The target is a carboxymuconolactone decarboxylase from Pseudomonadota.

Target sequence: MQRFNLQTIETAPEKSKPTLKALEERFGFLPNAIATMANNPVLLNGFVGIFGSFHGGSFDEIEKQVLLLTNAVAIKCPWTVAAHSTFAIEDGIAESEVKAIRAGRLPKDPKYAALSALTKALIENKGNVTDADIDKFISAGYSKAQILEVVAGVGVSTVAATTANMAGTPIDDRFQAQAWSPASAIAA

Starting binder sequence: MTRKERFKKGKAELKAEVAKLKKKYGVDTFEDLLNAANPDDREALLIDFYTVAMVGGVVYEDFD

Computed backbone of the complex, before any changes:
């Protein structure tokens, strides 16, 4: 059930309109989760600010999608899984790695596996990770500072996933090829 | 147009706008521009920056 209208530039609250206009220009469309967030400009503008900061961090495009897709699966959010699966494939992540993450498994690449494992540990344990979790991440070649960058990614992904799950945000047509449900993760 | 092509275009457009604003306020860096700009220019600039950043990775120093 969809609890919020998908806002457009024309229908959105005034304080959401400048961000929506700029996003449509940059993306070429307004993703349905963005259109959902636009119902409240505090949420929309805060999300865009945090996500933009995360995107400019130290992780490369593949690492960012591994992190974001892992978090989406852990929260059991069909919208964010479909979107980040689509972007991950576009960014060149092997479909077998995307399928592994969608099934709740770690990717095969050791560095991506370490990133995915810390992401999953953070969200599943509500931040209460162990020294072993941290040590495995560091041993894979990541820095101590990057632990907090993973926290930033978990946070921004959780804002999007919580919004989409609560609002019943419909999957965009362009993401339908990557549709996903929590039941499909169990079947792996 | 691909996400990578849109990012390149958006980043180039933002670089041009930042250059104009740096001249307007007499500053050399993006951070100094944010500090010197009036509230309306600052808000528009931050919206432009973060919406470009939604498509691909940028940092303030990319626009110095």

Every structure and every change in binding described here is a prediction, and none has been measured.

Q: In the binder's third helix, Ile47 rests against the target's Pro18, and Asp48 grazes its Ala22 and Arg26. What does I47V/D48Y do?

A: Predicted affinity decreases, and the binder cannot be placed reliably. A shorter side chain at 47 or a bulky ring at 48 could be responsible.

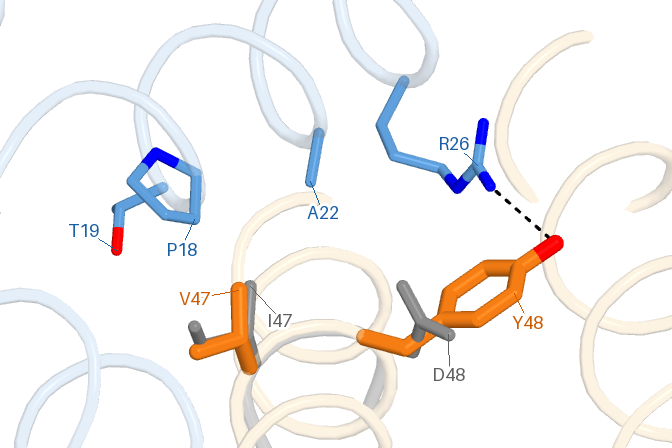
I47V/D48Y near the target's Pro18, Thr19, Ala22 and Arg26, with old side chains gray, new ones orange and target residues blue. Each close-up shows one of several predicted models, with close polar atoms joined by dashes; a bond that most other predictions lack is treated as absent in the text.

Q: Binder Gly10 just reaches target Arg26, while Met54 nestles among the target's Leu23, Phe27, Phe47, Val48 and Phe51. How does G10E/M54L fare?

A: It underperforms in silico by a wide margin, with no dependable pose. Branched leucine may fit this hydrophobic pocket less well than flexible methionine, though the glutamate could also be at fault.

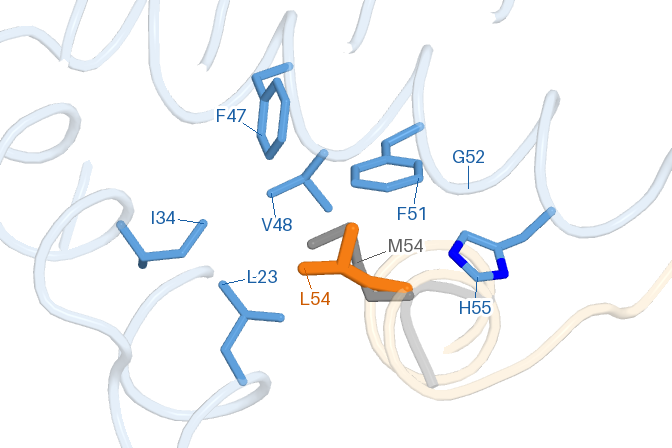
M54L amid target residues including Leu23, Phe27's neighbor Ile34, Phe47 and Phe51.

Q: Leu14, in the binder's first helix, has no lasting contact with the target. Does L14M matter?

A: Predicted affinity decreases. Met14 makes no steady contact either, and binder Asp48 gains a salt bridge to target Arg26, so the contacts do not explain the loss.

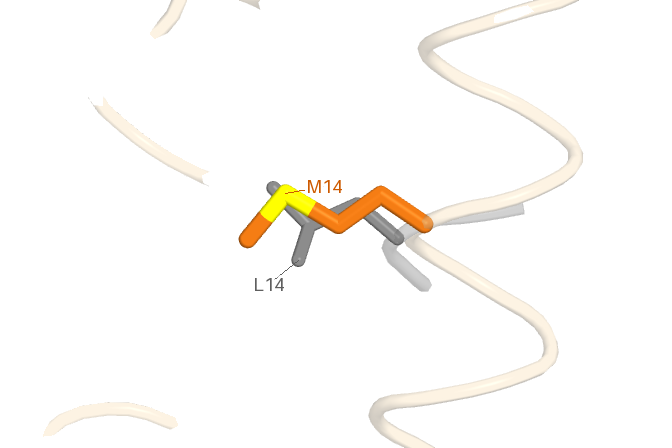
L14M, with no target residue close enough to draw.

Q: Binder Arg3 lies against target Phe87 and forms salt bridges with Glu90 and Asp91. The binder's loop residue Gly56 brushes target His55. What follows from R3P/G56N?

A: Predicted affinity decreases sharply, and no trustworthy pose emerges. Proline cannot pair with the acidic patch and may disturb the first helix, but the loop swap may contribute too.

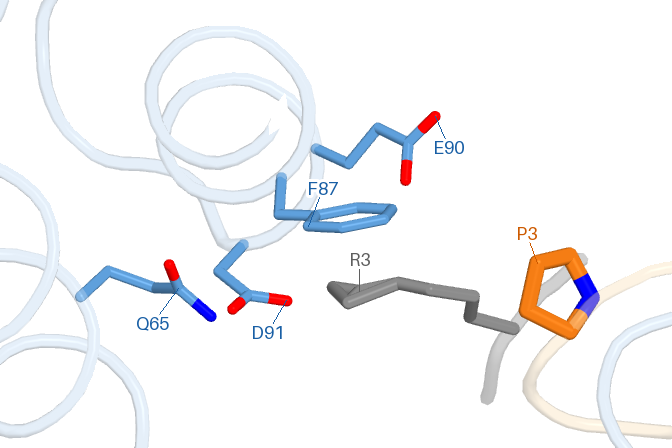
R3P beside the target's Gln65, Phe87, Glu90 and Asp91.

Q: R3Q/T51R changes that same arginine along with binder Thr51, which sits against the target's Ala22 and Leu23. What happens?

A: The pair underperforms badly in silico, leaving the binder's placement uncertain. Glutamine lacks the charge for salt bridges, and arginine at 51 probably crowds a snug spot near target Arg26.

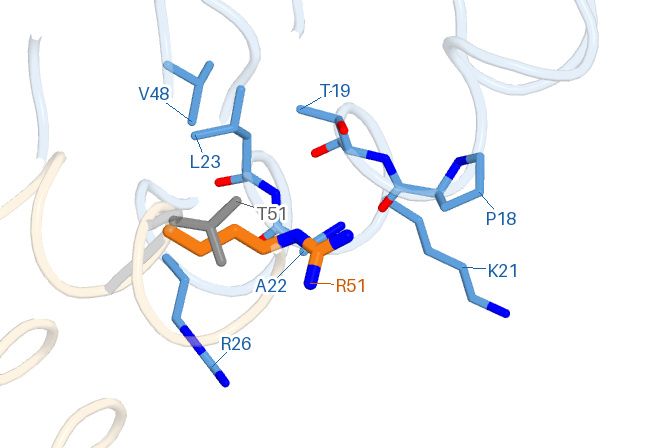
T51R laid onto the earlier design's pose, near target residues including Ala22, Leu23 and Arg26.

Q: Binder Ala53 touches target Gly52 and hydrogen-bonds through its backbone to His55. Binder Val55 leans on the target's Arg26 and Phe27. What about A53L/V55R?

A: There is a large decrease in predicted affinity, and no clear pose. Leucine may be too big against the target's helix, or the new arginine may repel Arg26.

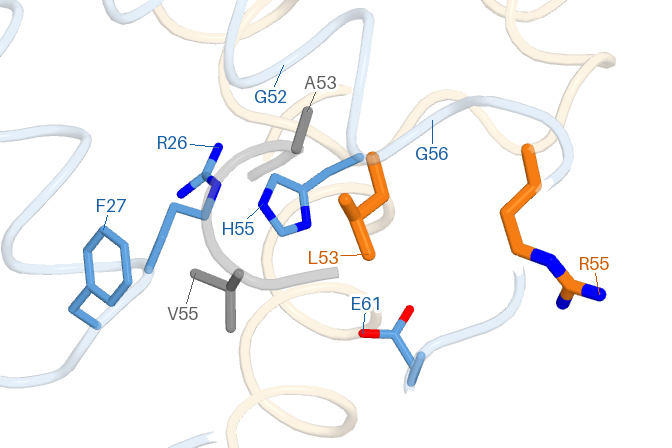
A53L/V55R with target residues including Arg26, Phe27, Gly52 and His55.

Q: Binder Glu13 forms a salt bridge with target Arg26 but also sits near the like-charged Glu25. How does E13L turn out?

A: It underperforms in silico. Leu13 makes no lasting contact, and the binder's Arg6 and Ala53 lose hydrogen bonds to the target's Glu25 and His55. Although binder Asp48 now pairs with Arg26, the original bridge seems worth the nearby repulsion.

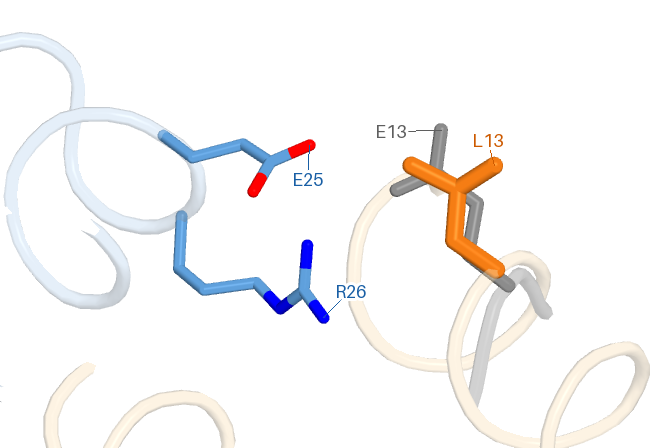
E13L next to the target's Glu25 and Arg26.

Q: Binder Arg6 hydrogen-bonds to the backbone of target Glu25 and Phe27 and lies over Phe27 and Gly28. R6Q/V55K replaces it and Val55, the neighbor of target Arg26 and Phe27. What is the result?

A: Predicted affinity decreases steeply, without a reliable pose. Glutamine may not reach the target's backbone, and lysine again puts positive charge beside Arg26. The two effects cannot be separated.

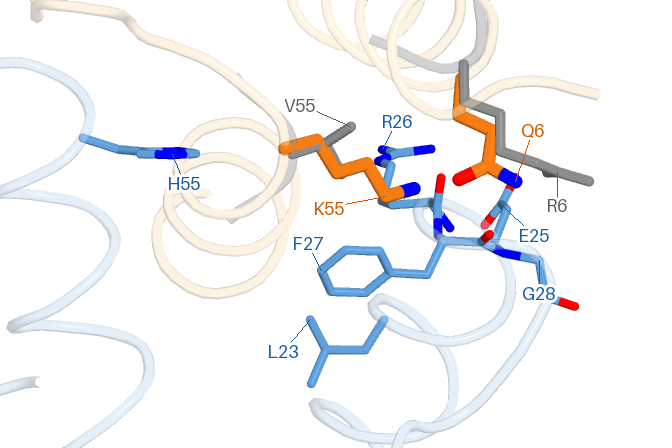
R6Q/V55K laid onto the earlier design's pose, near target residues including Glu25, Arg26, Phe27 and Gly28.

Q: Binder Asp48 only skims target Ala22 and Arg26, and Tyr50 lies across the target's Val48, Gly49 and Gly52. What does D48S/Y50F bring?

A: It outperforms the start in silico and becomes the running best. The pose shifts, and Phe50 settles among the target's Thr19, Leu23, Phe47, Val48 and Phe51. Binder Ser48 and Thr51 hydrogen-bond to target Arg26, and binder Phe49 meets target Gly52 and Gly56, while Ala53 loses its earlier contacts. Shedding the hydroxyl plausibly lets the ring enter the hydrophobic pocket, though serine may share the credit.

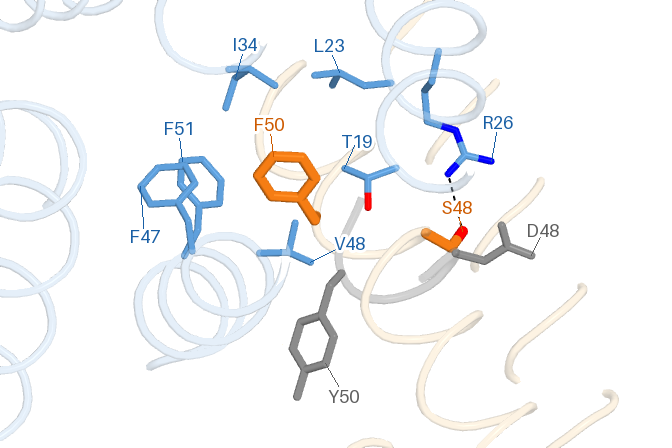
D48S/Y50F with target residues including Leu23, Arg26, Phe47 and Phe51.

Q: Binder Phe50 now occupies that pocket, and the loop residue Tyr60 covers target Gly52 and Gly56, with a backbone hydrogen bond to the latter. How does F50L/Y60R compare?

A: It heavily underperforms the running best in silico. In a shifted pose, Leu50 touches only target Gly49, Arg60 has no steady partner, and Ser48 lets go of target Arg26. Both rings may help seat the binder.

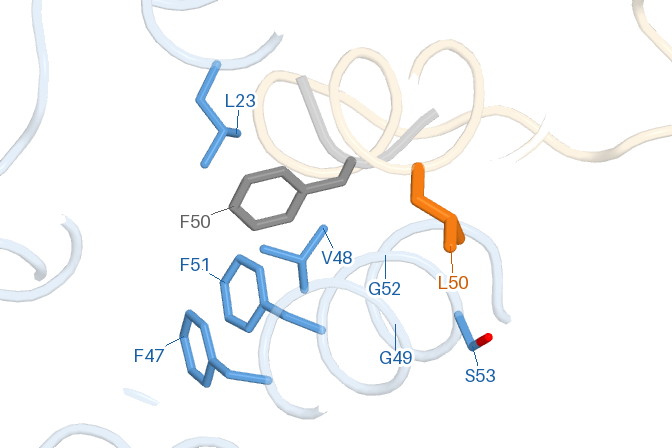
F50L near target residues including Leu23, Phe47, Gly49 and Phe51.

Q: Binder Leu46 lightly touches target Val48, and Tyr60 still lies over target Gly52 and Gly56. What comes of L46I/Y60F?

A: Predicted affinity decreases. Neither new residue holds a contact, the pose moves, and Ser48 loses its bonds to target Arg26. Tyrosine's hydroxyl may help position the loop, but this trial does not isolate it.

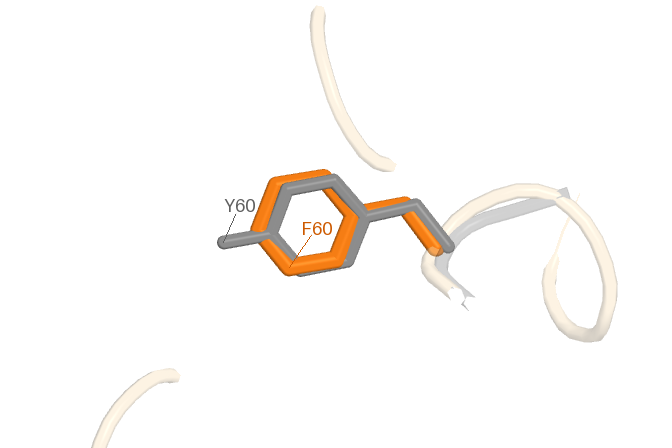
Y60F, with the old binder laid onto the new pose and no target residue close enough to draw.

Q: In the running best, Arg6 touches target Phe27 and bonds to the backbone of Glu25, while the binder's Val58 backbone bonds to target Lys64. What does R6W/V58L do?

A: It underperforms greatly in silico and yields no credible pose. Tryptophan probably cannot reproduce arginine's reach and hydrogen bonding, although the loop swap may also cost something.

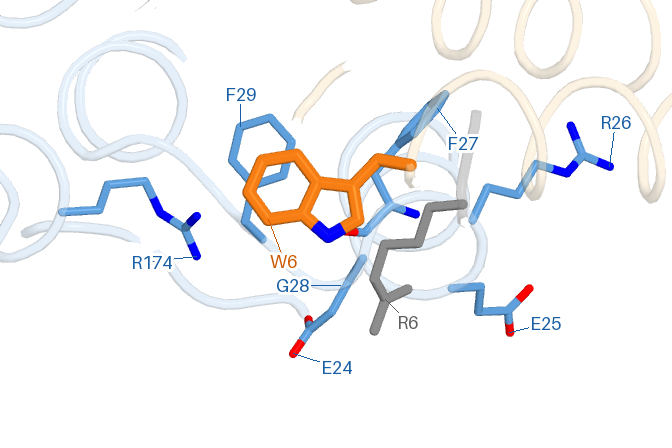
R6W near target residues including Glu25, Arg26, Phe27 and Gly28.

Q: L46E puts a charge in place of binder Leu46, which just grazes target Val48. How does it fare?

A: Predicted affinity decreases. Glu46 finds no steady partner, and the pose shifts. Binder Ser48 loses target Arg26, Phe49 leaves target Gly52, and Glu13 nears target Glu25. The cost seems to come from this repositioning.

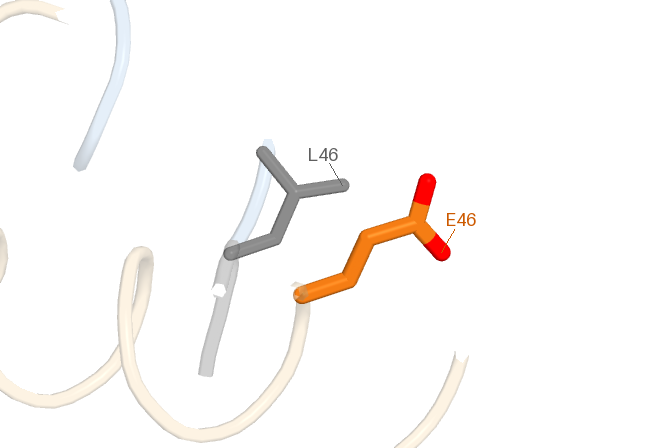
L46E, with no target residue near enough to be shown.

Q: Binder Val55 contacts target Arg26 and Phe27, while Val59 loosely borders the target's His55, Gly56, Gly57, Phe59 and Lys64. What about V55M/V59I?

A: Predicted affinity increases, making this the running best. Met55 keeps both partners, and Ile59 sits against target Gly56 and Gly57. Binder Glu17 gains a salt bridge to target Arg26, and Arg6 moves its hydrogen bond from the backbone of Glu25 to that of Arg26. Larger uncharged side chains may fill these spots better, with either swap possibly responsible.

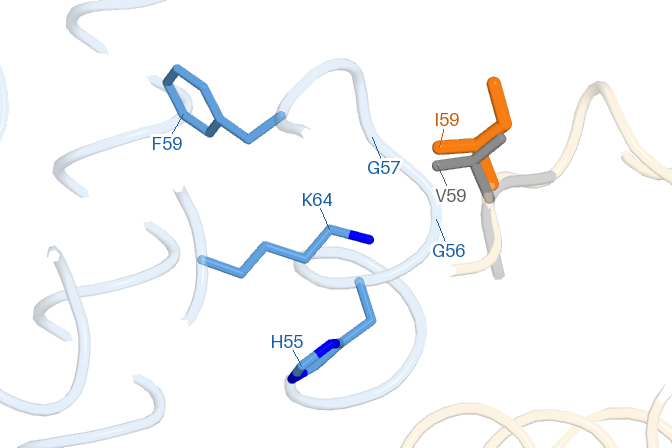
V59I beside the target's His55, Gly56, Gly57, Phe59 and Lys64.

Q: With Met55 and Ile59 in place, binder Leu46 still only brushes target Val48. What does L46E do here?

A: This time it outperforms the running best in silico and is kept. Glu46 also just brushes Val48, while binder Arg3 gains contact with target Phe27 and a salt bridge to Glu61. Local contacts do not explain the reversal, which suggests that the swap's effect depends on the rest of the binder.

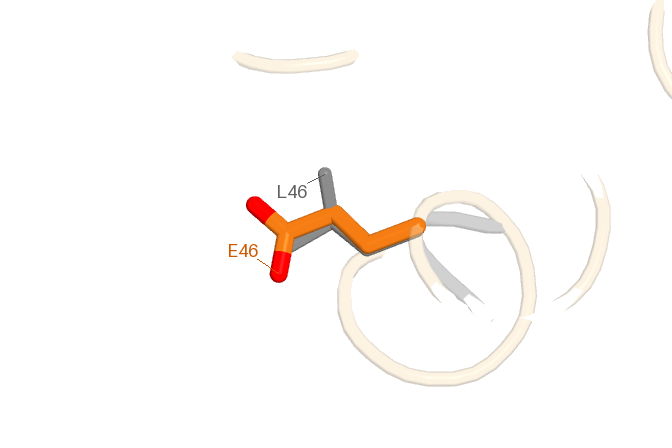
L46E in the binder carrying Met55 and Ile59, with no target residue close enough to draw.

The overall best carries L46E/D48S/Y50F/V55M/V59I. It far outperforms the start in silico, and its interface is modelled with confidence.

Final binder sequence: MTRKERFKKGKAELKAEVAKLKKKYGVDTFEDLLNAANPDDREALEISFFTVAMMGGVIYEDFD

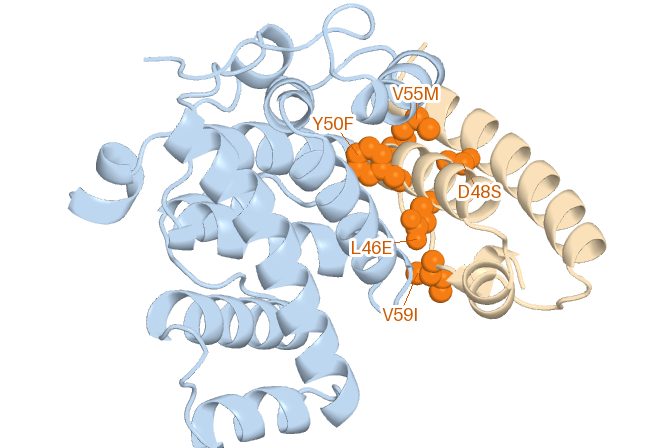
The final complex, with the target pale blue, the binder pale orange and side chains that differ from the start as orange spheres.

The predictions favor a binder that fills the target's hydrophobic pocket around Leu23, Phe27, Phe47 and Phe51, using phenylalanine at 50 and methionine at 54. They also favor surrounding target Arg26 with glutamates at 13 and 17, small hydroxyl side chains at 48 and 51, and an uncharged methionine at 55. Binder Arg3 suits the target's acidic Glu61, Glu90 and Asp91, and Arg6 suits the backbone near Arg26. The binder's Phe49, Ile59 and Tyr60 cover the target's glycine-rich surface from Gly52 to Gly57.

The predictions disfavor positive charge at 51 or 55, bulky side chains at 48 or 53, and replacing Arg3, Arg6, Glu13 or Tyr60, though most of that evidence comes from paired swaps. Glutamate at the peripheral position 46 is favored only once Met55 and Ile59 are present.